# Reading a nanobody interface with a DUF4287 protein

The target is a DUF4287 domain-containing protein, possibly a single domain of a longer chain.

Target sequence: MSFQGYLKTIKEKTGLDPQDFKNKAEEKKFTSNGQLLPSVKAGEIVNWLKEEYDLGHGHSMAIYAILKGIKNENSQ

Starting nanobody sequence: QVQLQESGGGLVQAGGSLRLSCAASGYTSSFDFTGWYRQAPGKEREFVAAIFREGRINYADSVKGRFTISRDNAKNTVYLQMNSLKPEDTAVYYCAADLLRSSGSKRYWGQGTQVTVSS

This is the structural model for those sequences.
């Protein structure tokens, strides 16, 4: 599945865009000024997204990649 | 304790209309997000429509132009007006709301209301 395919499925399941997840990560203090804190690991993000939004591992990792700055909403 | 109550479901003929309500009670901070989701038998739950605290509205492509979400903040209630209903709209409809807690945003779910659209 392509990265854009993951984002499409995330939107279809949650109704949220990548910016919404960035905002929620800031509220949960996983990021500060849009930057993922060094103490926050991928597993913590994956558990958060599974518990709160019922996202599978691959979709959660796509959001993690966005929070870490490796990908953005235009990435392939 | 936060509770969401859906109402307005029922049986309707294709082409008909229903209005769903989602009333929130308990903790009364403004919600960041309130939305509607649906689950048909044998299918995964899917997003239908949402309204954000700032007024942004999102719709699933399958319902655009037929469904309208709205909010009455005084009653702490969100509505889904469903027009031009089709048999494929048959599902249990759930409302969900995101509330900011001390530990960050948390999503709460209602118990669902059945919508059945007959041909």
């Amino acid at each position: 599945m392509s990265f854009q395919g993951y984002l499409k499925t995330i939107k279809e399941k949650t109704g949220l865009d990548p910016q919404d997840f960035k905002n929620k990560a800031e509220e949960k203090k996983f990021t500060s000024n849009g930057q993922l804190l060094p103490s926050v690991k991928a597993g913590e993000i994956v558990n958060w997204l599974k518990e709160e939004y019922d996202l599978g591992h691959g979709h959660s990792m796509a959001i993690y990649a966005i929070l870490k700055g490796i990908k953005n909403e235009n990435s392939q | 304790q936060v509770q969401l109550q859906e109402s307005g479901g029922g049986l309707v003929q294709a082409g008909g209309s229903l209005r769903l309500s989602c009333a929130a009670s308990g903790y009364t901070s403004s919600f960041d997000f309130t939305g509607w989701y649906r689950q048909a038998p044998g299918k995964e739950r899917e997003f239908v429509a949402a309204i954000f605290r700032e007024g942004r509205i999102n719709y699933a492509d399958s319902v655009k132009g037929r469904f309208t979400i709205s909010r009455d903040n005084a009653k702490n209630t969100v509505y889904l007006q469903m027009n031009s209903l089709k048999p494929e709209d048959t599902a249990v409809y759930y409302c969900a709301a995101d509330l900011l807690r001390s530990s960050g945003s948390k999503r709460y779910w209602g118990q669902g209301t059945q919508v059945t659209v007959s041909s």

The site on the target comprises helical residues K11 to T14, D20, K24, E27, K28, E52 and Y53, with loop residues G15, L16, K29 and D54. All structures and binding effects described here are computed, not measured.

## 1. D32S

Binder D32, in CDR1, sits near the like charge of target E27. What does a neutral serine do here?

Result: Predicted affinity decreases, and the mutant cannot be placed reliably on the target. The contacts do not explain why.

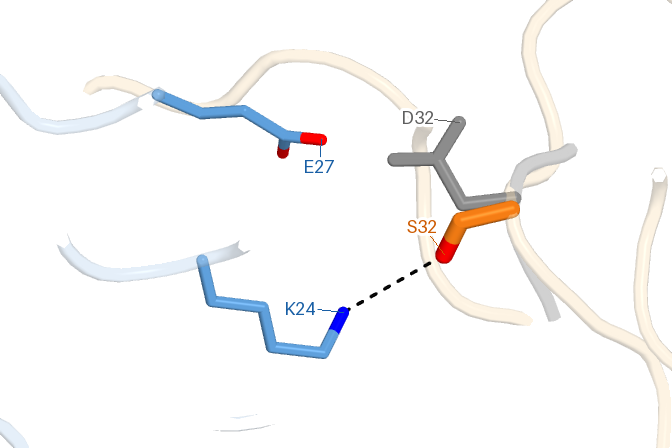
D32S beside target K24 and E27, with the old side chain gray, the new one orange and target residues blue. In every panel, a dashed line is a polar contact in that particular model; a bond that most other predictions lack is treated as absent in the text.

## 2. F52Y

In CDR2, binder F52 rests against target L16 and D20. What if its ring gains a hydroxyl?

Result: The mutant is predicted to bind far worse, with no dependable model of the complex. The hydroxyl may be hard to accommodate where the ring packs.

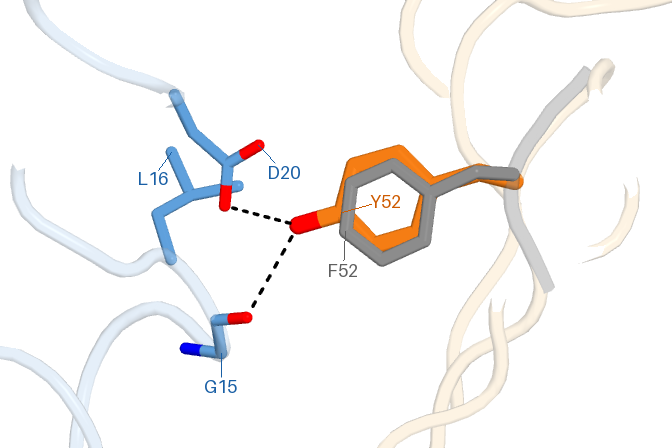
F52Y with target G15, L16 and D20.

## 3. D98R

Binder D98, in CDR3, forms a salt bridge with target K24. How does a charge reversal fare?

Result: Predicted affinity falls sharply, and the binding geometry becomes uncertain. Arginine probably turns the attraction to K24 into repulsion.

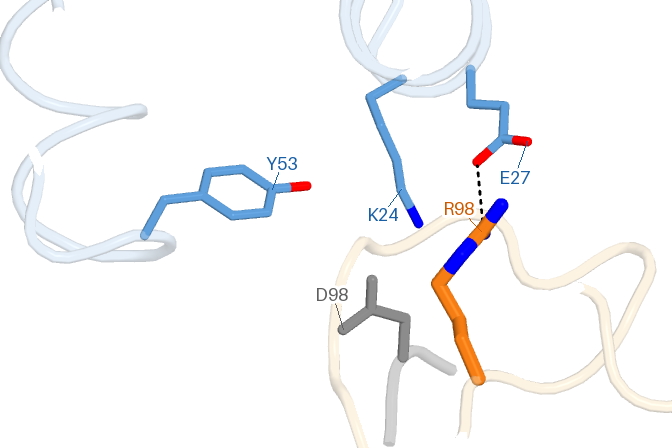
D98R with target K24, E27 and Y53.

## 4. R56H

The binder's CDR2 residue R56 makes salt bridges with target D17 and D20. What happens with histidine?

Result: Predicted affinity decreases greatly, and no clear binding mode emerges. Histidine, shorter and mostly neutral, is likely a poor partner for these acids.

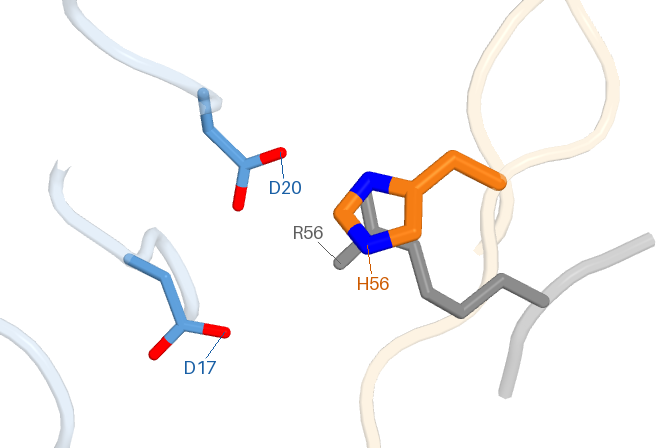
R56H near target D17 and D20.

## 5. R56K and S105N

Binder R56 pairs with target D17 and D20, while S105 in CDR3 hydrogen-bonds to target K24. What do lysine and asparagine do together?

Result: The pair is expected to hurt, so the starting design remains the best so far. The mutant's placement is uncertain. Side-chain shape may matter beyond charge and polarity, though either mutation could be responsible.

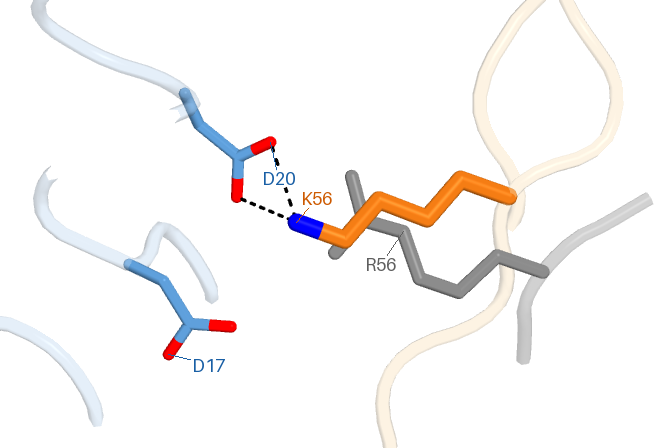
R56K near target D17 and D20.

## 6. F33E and S103G

Binder F33, in CDR1, lies against target L16, and the backbone of S103, in CDR3, hydrogen-bonds to target K28. What follows when they become glutamate and glycine?

Result: Predicted affinity rises sharply, and both mutations are carried forward. E33 forms a salt bridge with target K24, while G103 only grazes K28 and K29. Binder F47 and S105 gain backbone-to-backbone hydrogen bonds with target K13 and E27, respectively. Binder Y37 loses its hydrogen bond to target T14, R56 its bridge to D17, and L100 its packing on E27. The new charge pair is a plausible cause of the gain, but the mutations arrive together.

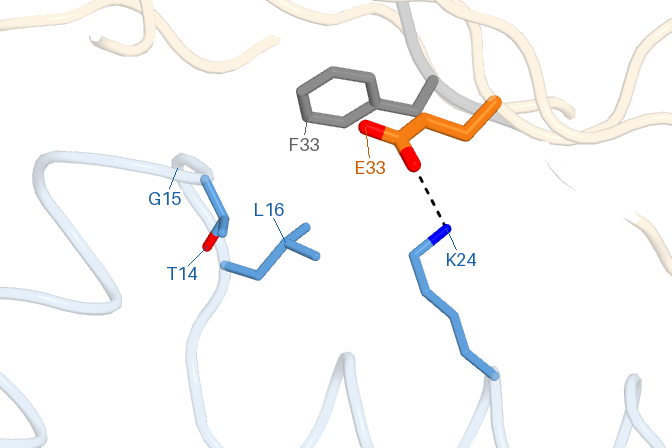
F33E among target T14, G15, L16 and K24.

## 7. E33Y and R101L

Binder E33 now pairs with target K24, whereas R101 in CDR3 has no lasting target contact. How do tyrosine and leucine compare?

Result: This mutant is far inferior by the score. Y33 packs against target L16 and hydrogen-bonds to the T14 backbone, and L101 stays uninvolved. The salt bridge and the recently gained backbone bonds disappear, which suggests position 33 as the cause without clearing R101L.

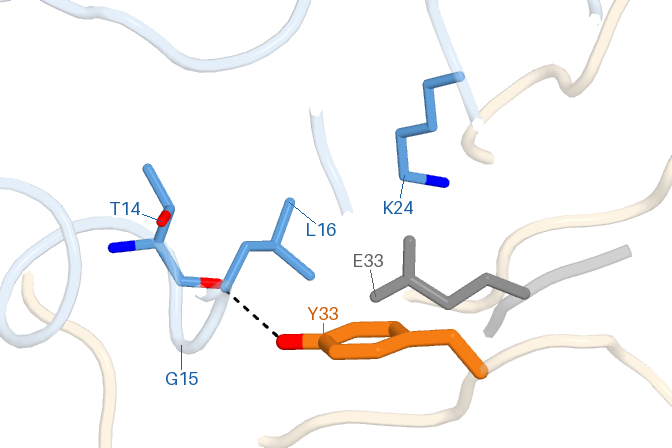
E33Y among target T14, G15, L16 and K24.

## 8. D32S

Binder D32 still sits near target E27. What does serine do now that E33 and G103 are present?

Result: Predicted affinity increases, making this the best design so far. S32 hydrogen-bonds to E27 and binder L100 packs on it again, though binder R107 loses a hydrogen bond to the target's E52 backbone. Since the same mutation is unfavorable in mutant 1, context matters: shedding a negative charge may pay only once the acidic E33 is next door.

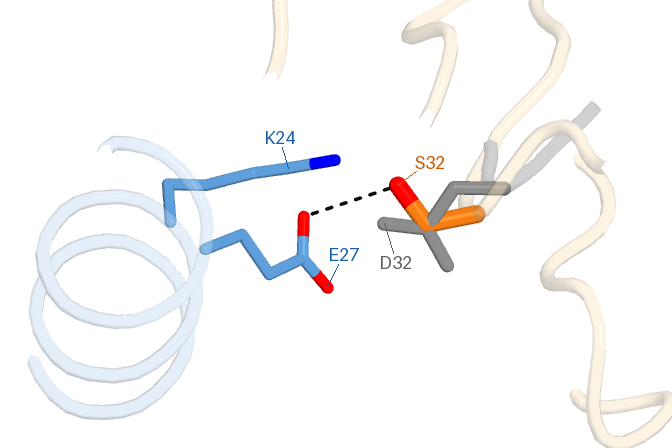
D32S beside target K24 and E27.

## 9. G103Q

Binder G103 lightly brushes target K28 and K29. What does a long, polar side chain change?

Result: Predicted affinity holds about steady, and glycine stays. Q103 makes equally faint contact, suggesting that glycine itself is not essential here.

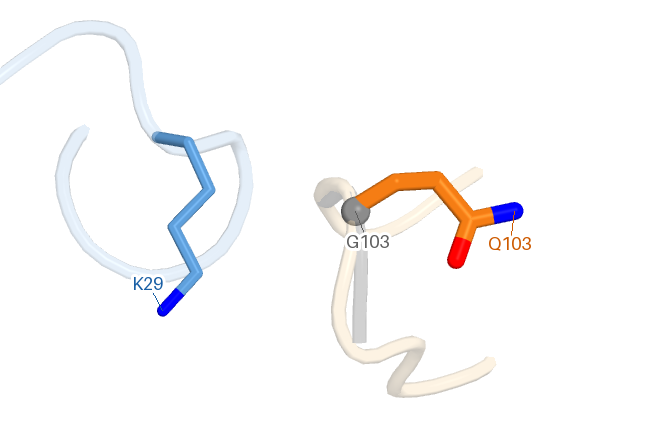
G103Q near target K29.

## 10. G104E

Binder G104, in CDR3, skims target E27, K28 and K29. How does an acid fare among these mixed charges?

Result: The mutant is predicted to bind worse. E104 forms no salt bridge with either lysine. Nearness to E27 or the loss of glycine's flexibility may be the cost, but the contacts do not settle it.

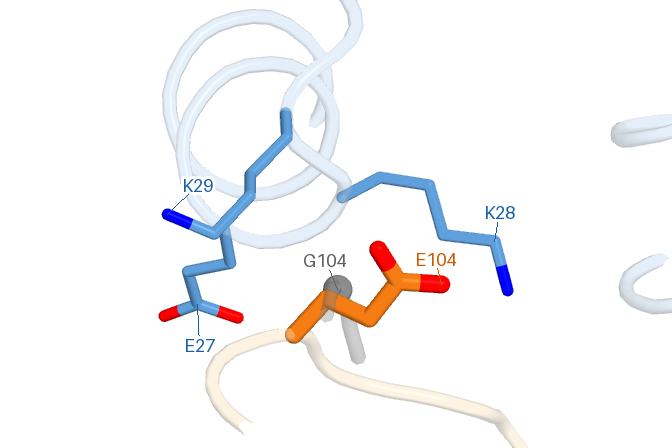
G104E with target E27, K28 and K29.

## 11. F52I and K106N

In the best design so far, binder F52 makes only slight contact with target L16 and K24, as does CDR3 residue K106 with target K28 and E52. What comes of replacing both?

Result: Predicted affinity falls steeply. I52 just reaches target D20, N106 hydrogen-bonds to K28, and binder N58 regains a bond to the target's G15 backbone. These contacts do not account for the drop, and neither mutation can be singled out.

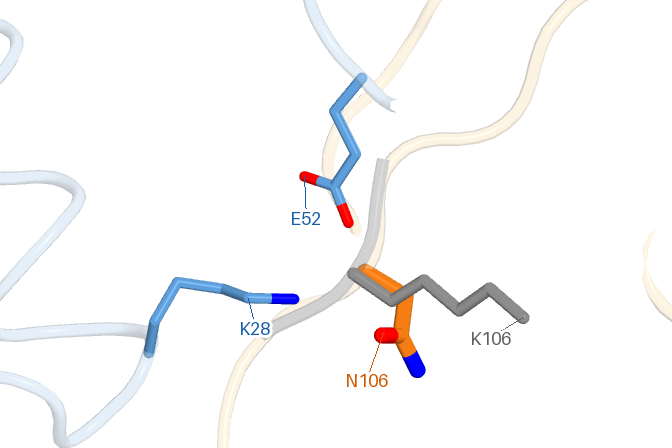
K106N with target K28 and E52.

## 12. S105W

Binder S105 packs against target E27 and uses its backbone to hydrogen-bond with E27 and K28. What is the effect of a bulky tryptophan?

Result: The mutation is expected to hurt. W105 keeps the packing and the K28 bond but loses the backbone pairing with E27. Hydrogen bonds from binder S32 to target E27 and from binder D98 to target Y53 also go, so the large ring probably displaces its neighbors.

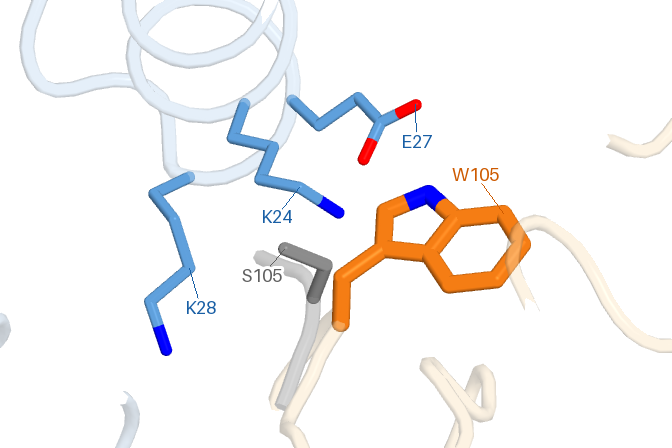
S105W with target K24, E27 and K28.

## 13. K106R

Binder K106 lies at the fringe of target K28 and E52. Does it matter which basic residue sits here?

Result: The mutant is predicted to bind about as well, and lysine is kept. Arginine stays just as peripheral and carries the same charge, which likely explains the tie.

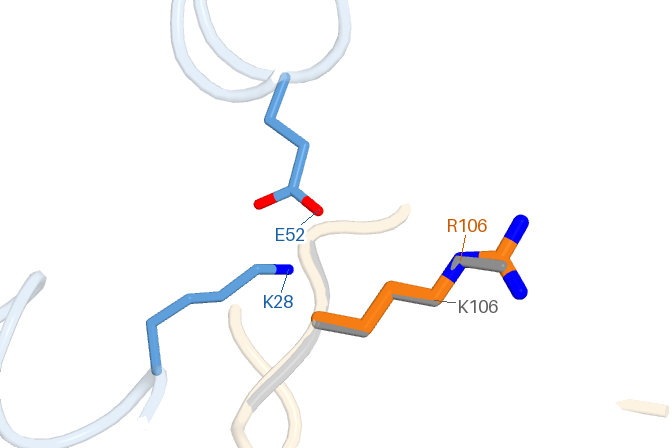
K106R with target K28 and E52.

## 14. E33R

Binder E33 forms a salt bridge with target K24. What happens when arginine takes its place?

Result: Predicted affinity decreases greatly, and the complex cannot be modelled with confidence. Repulsion from K24 is the likely reason, consistent with the designs carrying glutamate here outranking those with phenylalanine or tyrosine.

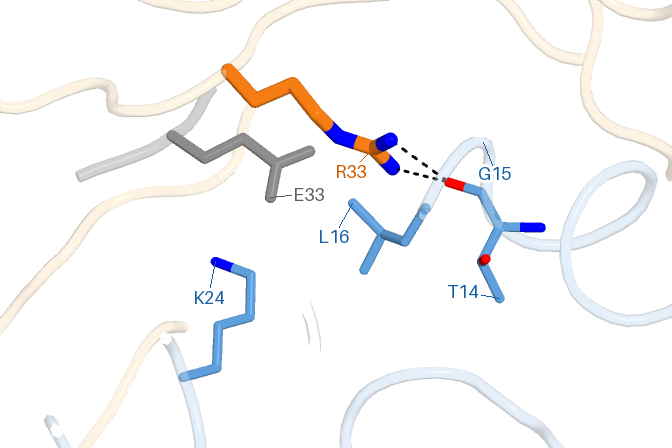
E33R among target T14, G15, L16 and K24.

## 15. S32N

Binder S32 hydrogen-bonds to target E27. How does asparagine, also neutral and polar, compare?

Result: It is inferior by the score. N32 still bonds to E27, so the contacts offer no clear explanation. The smaller serine may simply fit more easily.

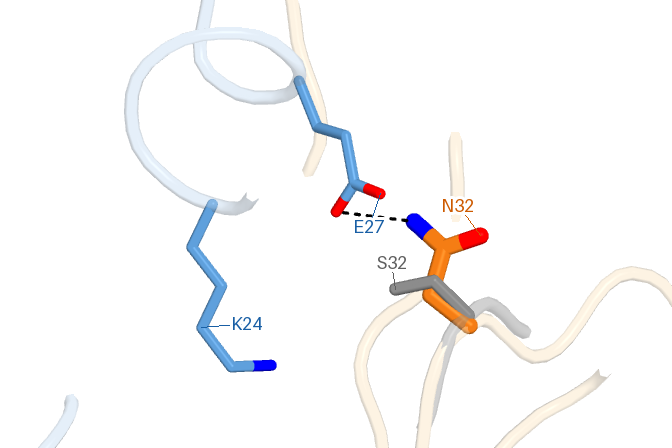
S32N beside target K24 and E27.

## 16. D98I

Binder D98 packs and pairs with target K24 and hydrogen-bonds to Y53, but also lies near the like charge of E27. What does a nonpolar isoleucine do?

Result: The mutant is predicted to bind far worse and has no reliable placement. Together with D98R, this suggests that the aspartate's polar contacts outweigh any repulsion from E27.

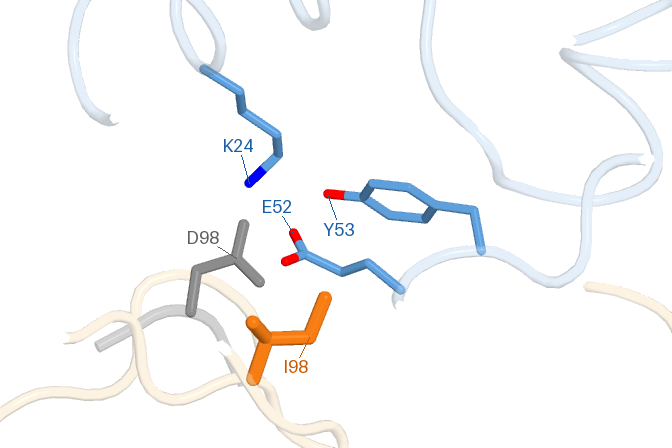
D98I with target K24, E52 and Y53.

## What does this target want from a binder?

The best design overall is mutant 8, which carries D32S, F33E and S103G and is predicted to bind far better than the start.

Final sequence: QVQLQESGGGLVQAGGSLRLSCAASGYTSSFSETGWYRQAPGKEREFVAAIFREGRINYADSVKGRFTISRDNAKNTVYLQMNSLKPEDTAVYYCAADLLRSGGSKRYWGQGTQVTVSS

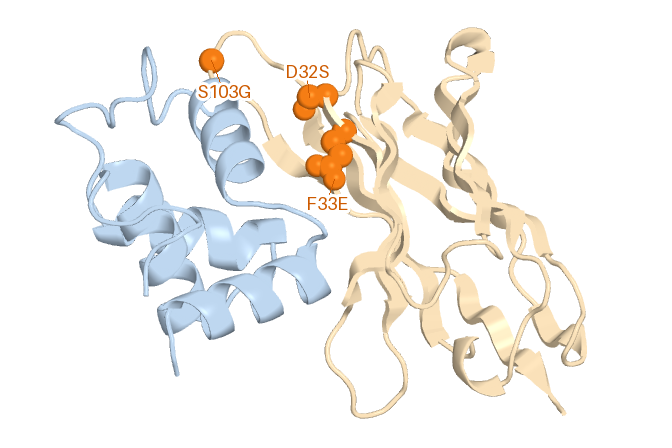
The final complex, with the target pale blue, the binder pale orange and side chains that differ from the start as orange spheres.

The predictions favor acids at binder positions 33 and 98, both pairing with target K24. With E33 and G103 in place, they favor small serines at 32 and 105, which engage target E27 through side chain and backbone, respectively. In CDR2 they favor arginine at 56, facing target D20, and keeping phenylalanine at 52.

The rest of the modelled interface goes untested by mutation. Binder Y37, E44 and F47 hold the target stretch from E12 to G15, L100 rests on target E27, and R107 and W109 meet the region of target E52 and Y53.

Binder position 103 tolerates glutamine and 106 tolerates arginine. The predictions argue against positive charge at 33 or 98, isoleucine at 98, tyrosine at 52, histidine at 56, glutamate at 104 and a bulky ring at 105.